Researcher: A phenylalanine on a target loop meets several binder side chains at this site. The target is the Microcin J25-processing protein McjB C-terminal domain-containing protein from Actinomycetes.

Target sequence: MSSPETLFAADRPPLSLRLAARLAVAVALPVAHLPPRRIRLLLSMVRRGAAPATYRQAQAARSAVITVSLTCAGKGCLPRSIATALLCRLHGRWPTWRTGVRTGPFGAHAWVEAEGRAVDEGEQVLAFRPLITVEPRRP

Starting minibinder: MSKEEKKEIFIEYFKSKGYSEKAIEKLLKHFNNEEMKYFIFSLFEAAEIYGDEEAKKDIEIFEEKFKYFIKEDLGEEFLNQ

The predicted pose of the binder on its target:
């Protein structure tokens, strides 16, 4: 059991997290097609009872989602952000889920935040003004 | 409602506010993500067709950013219709 496979396994999410991420993505993909009001309502209900996620927790969830889904690794910011939040919820936590708009160039985006910081989004996310937000209820 | 019908609701909202067709076309061309574009169109549908009060607040924020986009990228003359 001293094979290089063991060393490479340390560089990616554990099997259990990858399986949970696949479930979260399977739910998030159809949820992302709902009208925005229904997305907001669903996430607000699902968030109930969860403690705020730490940055590290949200980052691990987002990375796992990207690992298991080409859509979420690519241009699918809406299902990526939803799946990330759902995966955090499976572990009793909730990141702040946001959508927002920017200028220069004009666009809209969806992402998660934890501990007051956007998770793995690069500095360009600072230009977005929030629209819909679903944040943790517990301080 | 179809994607095209939702797009028309968005366009008619901005036309009714007096924005030029040139400004509206420029915004639609610069939209960075098709999925998020139709998410935004659905907000306008909710506000304008179904009278959703939360959606009305959201589209006000969107319009403020649209005004800023026009001012910064096209020039202030496009703010007046």

How should I read the comparisons?

Modeller: The structures and the changes in binding are all computed, not measured. Every mutation is in the binder, and each mutant is compared with the template, the best design so far.

Researcher: What does D58A do in helix 4?

Modeller: The modelled interface improves greatly. The aspartate only grazes target R40, L131 and I132, whereas alanine rests against L131, and binder D52 gains a salt bridge to target R40. Removing a charge beside hydrophobic side chains probably lowers the cost of shedding water. This mutant becomes the template.

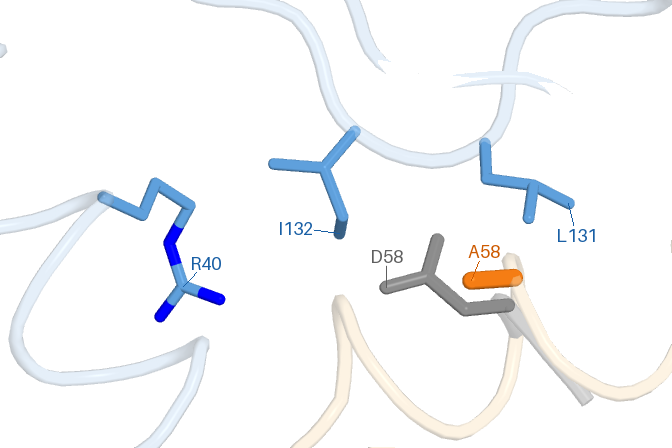
D58A beside target R40, L131 and I132, with the old side chain gray, the new one orange and target residues blue. Here and below, any dashes link polar atoms that lie close in one sampled model; a bond that most other predictions lack is treated as absent in the text.

Researcher: And F31Y with D52Y, both in loops?

Modeller: The pair is predicted to impair binding severely. In the template, F31 lies against target F106, while D52 touches target R37 and pairs with R40. The mutant cannot be placed reliably on the target, and this comparison does not separate the mutations.

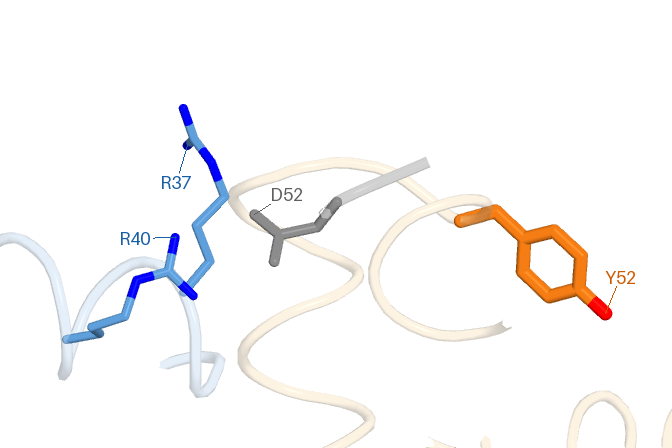
D52Y near target R37 and R40, with the mutant laid onto the template's pose.

Researcher: What about D52A alone?

Modeller: It is predicted to bind far more weakly, again with no dependable placement. Alanine cannot keep the salt bridge to target R40. Since even a small replacement is so costly, the lost carboxylate is a likelier cause than crowding.

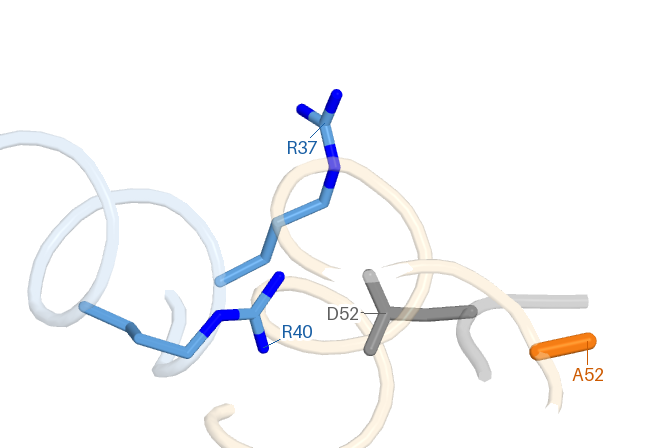
D52A near target R37 and R40, superimposed on the template's pose.

Researcher: How does K65V in helix 4 fare?

Modeller: This mutant is predicted to bind more tightly. Lysine contacts target V101, T103 and R129; valine contacts V101, R102, F106 and R129. A compact hydrophobic group plausibly suits this patch better than a positive charge near arginines. K65V joins D58A in the template.

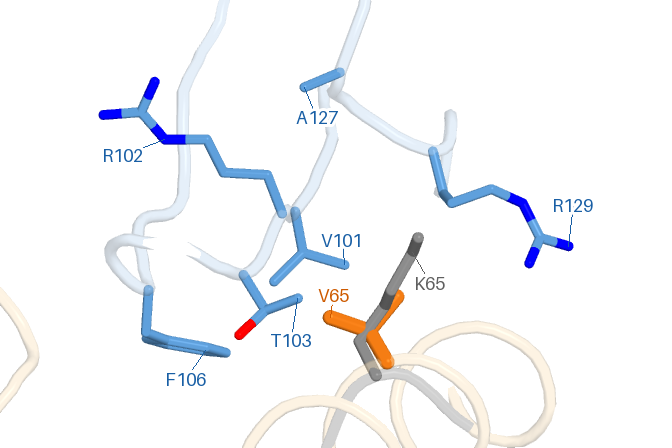
K65V among target V101, R102, T103, F106 and R129.

Researcher: What happens with S42Y in helix 3?

Modeller: The modelled interface deteriorates. Serine sits against target P36, and tyrosine extends to target P35 too. The added contact does not explain the loss, though a large ring may be awkward to fit against rigid prolines. Serine stays.

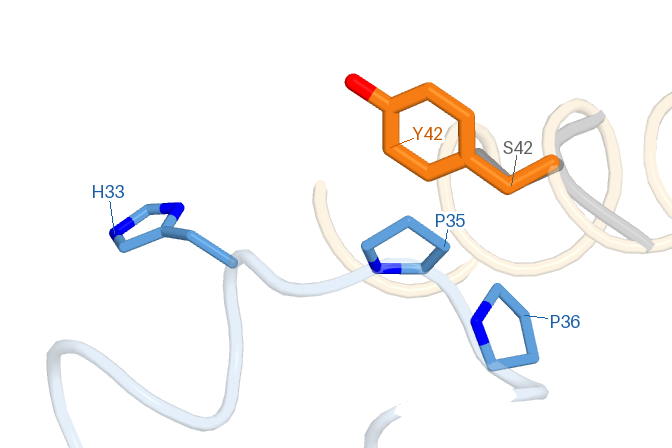
S42Y beside target H33, P35 and P36.

Researcher: And E35G, in the same helix?

Modeller: Predicted binding is essentially unchanged. Glutamate only brushes target H33, G76, L78 and P79, and glycine keeps a faint contact with L78. The glutamate appears to offer little net benefit, but the template stands.

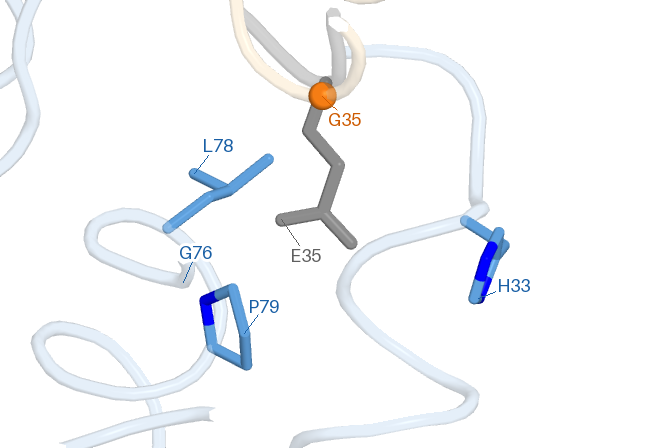
E35G near target H33, G76, L78 and P79.

Researcher: Suppose H30M in helix 2 accompanies E54W in helix 4?

Modeller: Together they are predicted to impair binding. Methionine keeps histidine's contact with target F106. Tryptophan spreads from the glutamate's partner, target R40, onto P36, R37 and I132. Binder F66 and F69 gain contacts, but D52 loses its bridge to target R40, F31 leaves target F106, and M36 leaves target T99. Those losses may outweigh the gains, though neither mutation can be blamed alone.

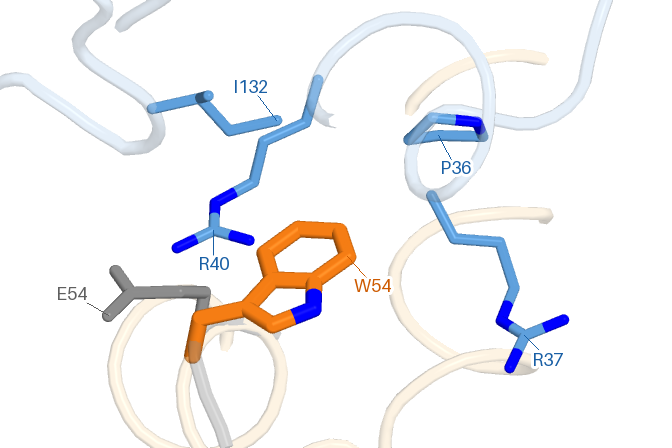
E54W among target P36, R37, R40 and I132.

Researcher: What does E54D do?

Modeller: The modelled interface holds steady. Aspartate stays against target R40 and adds a salt bridge to it, while binder E35 reaches target P79. Either acid seems acceptable, and the template keeps E54.

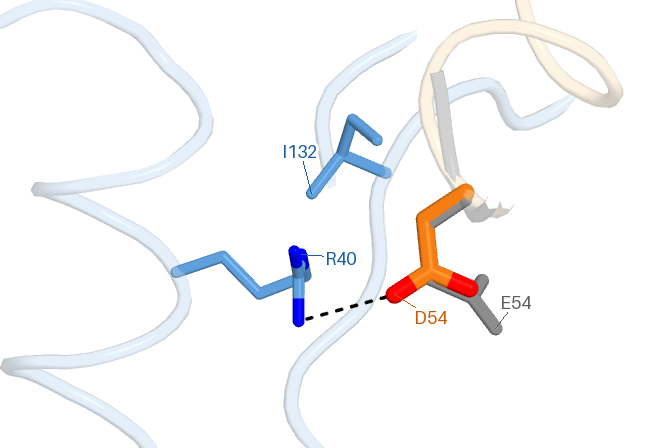
E54D beside target R40 and I132.

Researcher: And D52Y combined with E54V?

Modeller: The modelled interface deteriorates sharply. In the template, D52 bridges to target R37 and R40, and E54 leans on R40. The mutant sits in a different pose, where neither new residue keeps a consistent target contact. Removing both acids probably releases the anchor at these arginines.

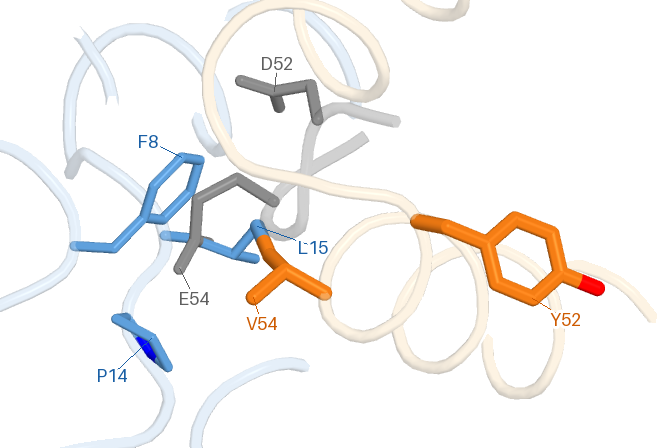
E54V and D52Y with target F8, P14 and L15, the old binder laid onto the new pose.

Researcher: How about E64D in helix 4?

Modeller: Predicted binding stays about level. Glutamate forms a salt bridge with target R129, which the shorter aspartate scarcely reaches. Either that bridge matters little or other shifts compensate, such as a hydrogen bond from binder N32 to the backbone of target A108. E64 remains.

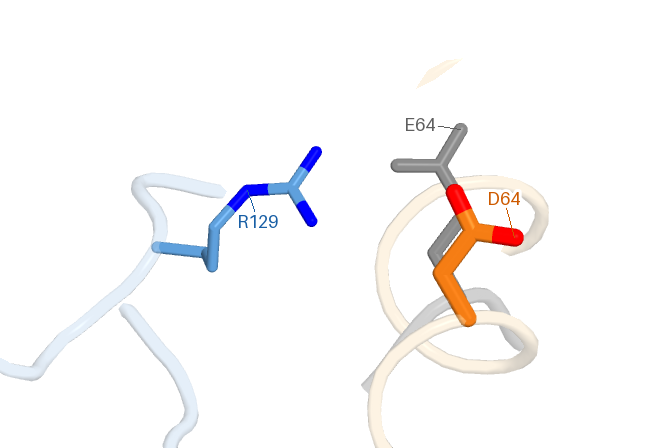
E64D beside target R129.

Researcher: What comes of L27I in helix 2, plus E54Y?

Modeller: This mutant is predicted to bind more weakly. Isoleucine touches target F106 as leucine does. Tyrosine keeps the contact with target R40, adds I132 and hydrogen-bonds to the backbone of T133. Losing the negative charge may cost more than these additions return, but the effect of L27I cannot be separated out.

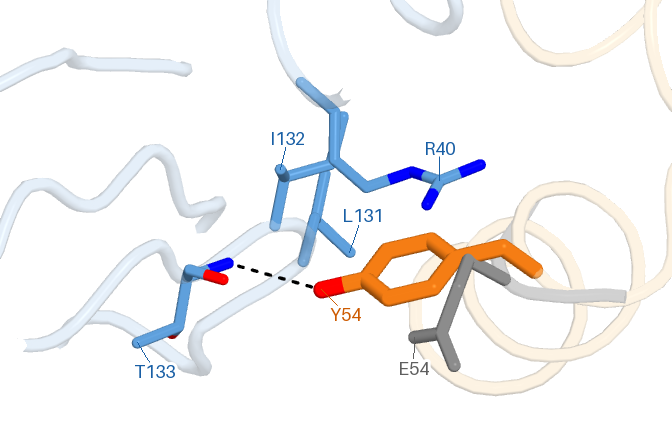
E54Y among target R40, L131, I132 and T133.

Researcher: Returning to position 65, what about V65E?

Modeller: It is predicted to impair binding. Glutamate keeps target V101 and R129, adding a salt bridge to R129 and hydrogen bonds to T103, but gives up valine's contacts with R102 and F106. With lysine also behind valine, the likely lesson is that partly burying either charge here is costly.

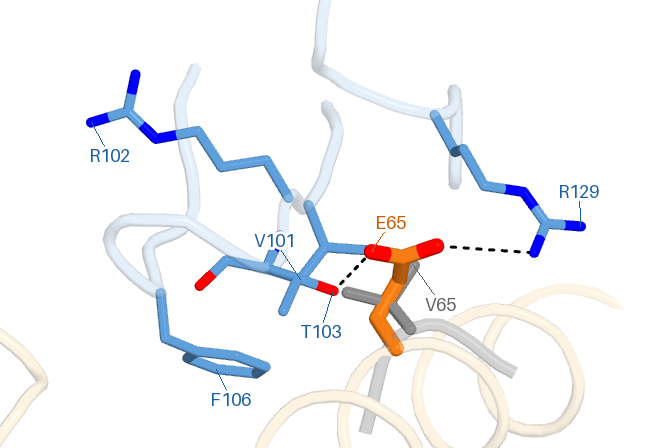
V65E among target V101, R102, T103, F106 and R129.

Researcher: And E54L by itself?

Modeller: The leucine mutant is predicted to bind more weakly. It lies against target R40, as glutamate does, but cannot complement the charge. That suggests a preference for an acid, consistent with the tolerated aspartate and the losses in every pair that removes this charge.

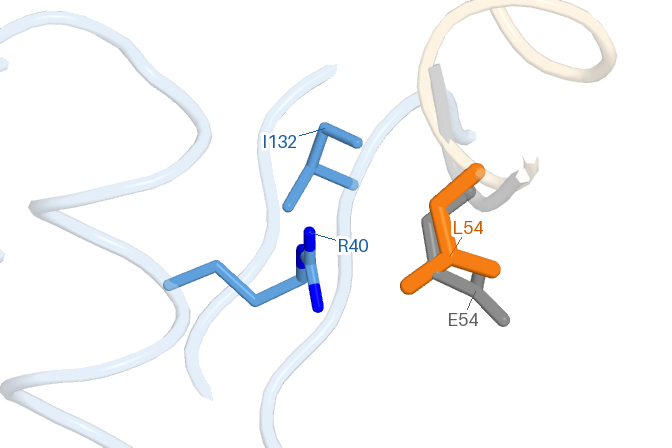
E54L beside target R40 and I132.

Researcher: What do H30S and E35Q do together?

Modeller: They are predicted to improve binding. Serine retains histidine's contact with target F106, and glutamine settles onto target L78, which glutamate only skims. Binder V65 loses touch with F106. A neutral amide may sit more comfortably against leucine while offering packing that glycine cannot, but the credit belongs to the pair. Both enter the template.

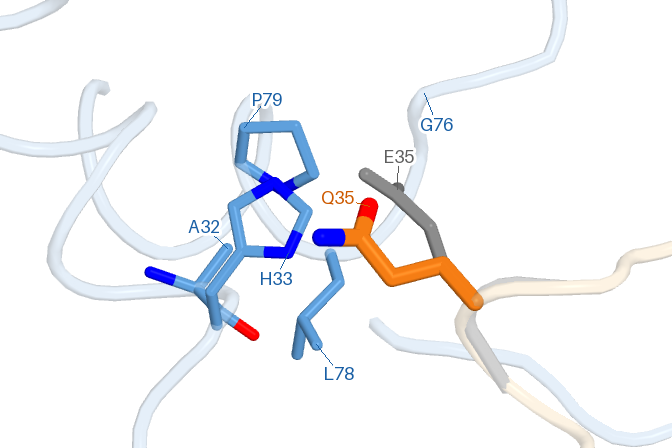
E35Q near target A32, H33, G76, L78 and P79.

Researcher: How does F39L in helix 3 compare?

Modeller: There is no clear change in predicted binding. Leucine keeps target P36, L78 and T99 but loses target I39, while binder M36 picks up target A110. A smaller hydrophobic residue seems sufficient, though F39 is retained.

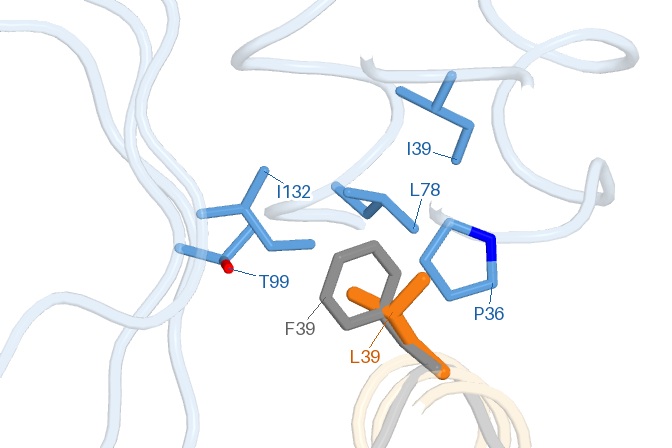
F39L among target P36, I39, L78, T99 and I132.

Researcher: And F14L in helix 1 with E72K in helix 4?

Modeller: The modelled interface is about as good as before. Neither residue at position 14 engages the target consistently, and lysine loses glutamate's glancing contact with target T103 and G104. Both positions look peripheral, and neither mutation is kept.

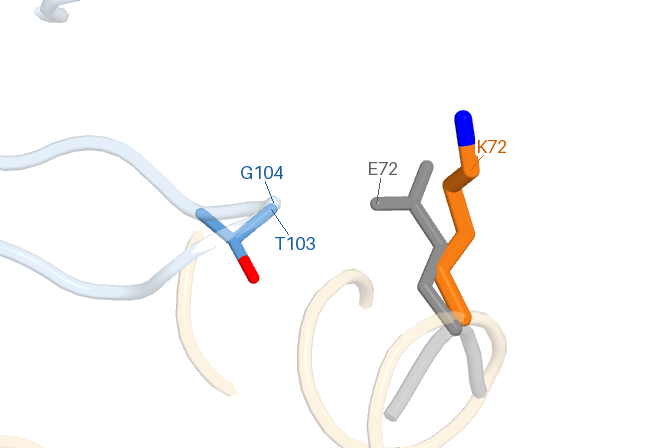
E72K near target T103 and G104.

Researcher: What about the loop mutation F31I?

Modeller: Predicted binding hardly moves, so the template stands. Isoleucine takes over phenylalanine's contact with target F106, which gains binder V65 as a neighbour and loses binder S30. An aromatic ring seems unnecessary here.

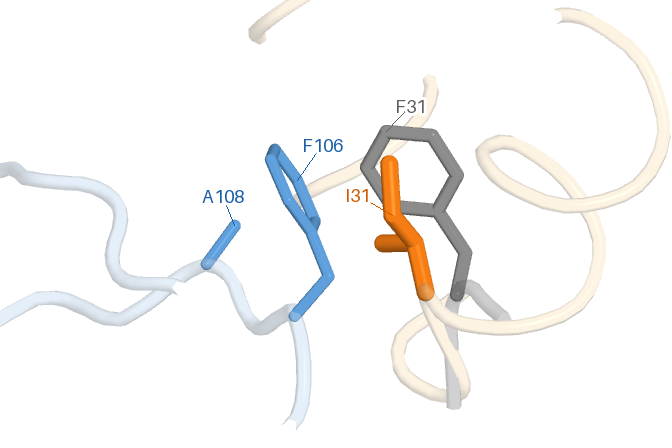
F31I beside target F106 and A108.

Researcher: And F31M?

Modeller: It too leaves predicted binding much the same, and is not adopted. Methionine still meets target F106, suggesting that various nonpolar side chains can serve. Binder F66 and F69 gain target F106 and T103 respectively, while D52 loses its bridge to target R37.

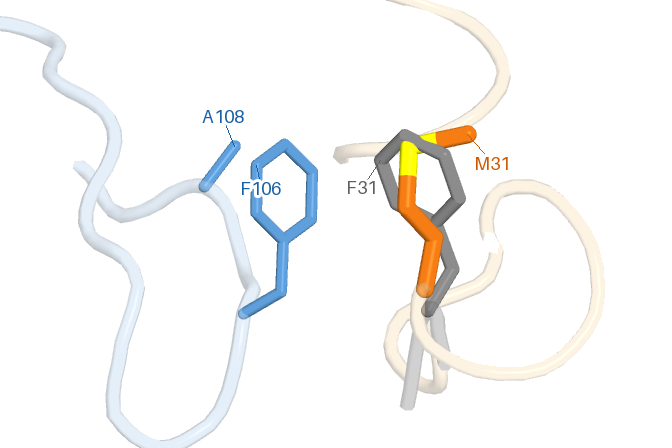
F31M beside target F106 and A108.

Researcher: Which design comes out best overall?

Modeller: The one carrying H30S, E35Q, D58A and K65V, which is predicted to bind far more tightly than the start and has a confidently modelled interface.

Its sequence: MSKEEKKEIFIEYFKSKGYSEKAIEKLLKSFNNEQMKYFIFSLFEAAEIYGDEEAKKAIEIFEEVFKYFIKEDLGEEFLNQ

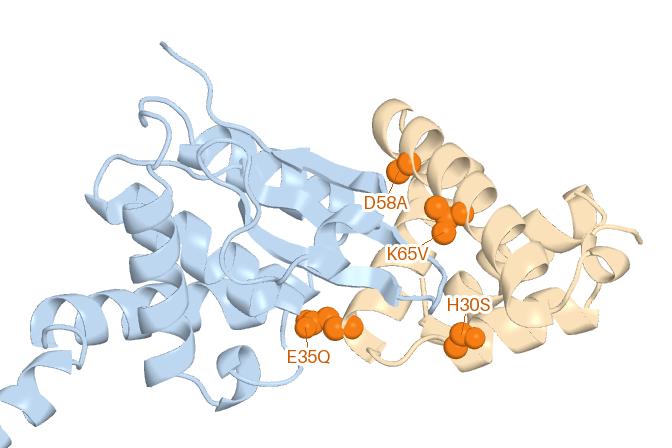
The whole final complex, with the target pale blue, the binder pale orange and side chains that differ from the start as orange spheres.

Researcher: So what does this target want from a binder?

Modeller: The predictions favor acids facing target R37 and R40: above all binder D52, supported by glutamate or aspartate at 54. They also favor compact nonpolar residues, with A58 against target L131 and V65 against target V101.

Much of the remaining interface is hydrophobic. Binder L27, F31, F62 and F69 surround target F106, while M36 and F39 cover target L78 and T99. Positions 31 and 39 tolerate the nonpolar replacements tried, and S30 with Q35 is favored as a pair.

The predictions argue against removing the acids at 52 and 54, placing aspartate at 58 or either charge at 65, and putting a bulky ring at 42. Extra contacts alone do not ensure tighter predicted binding.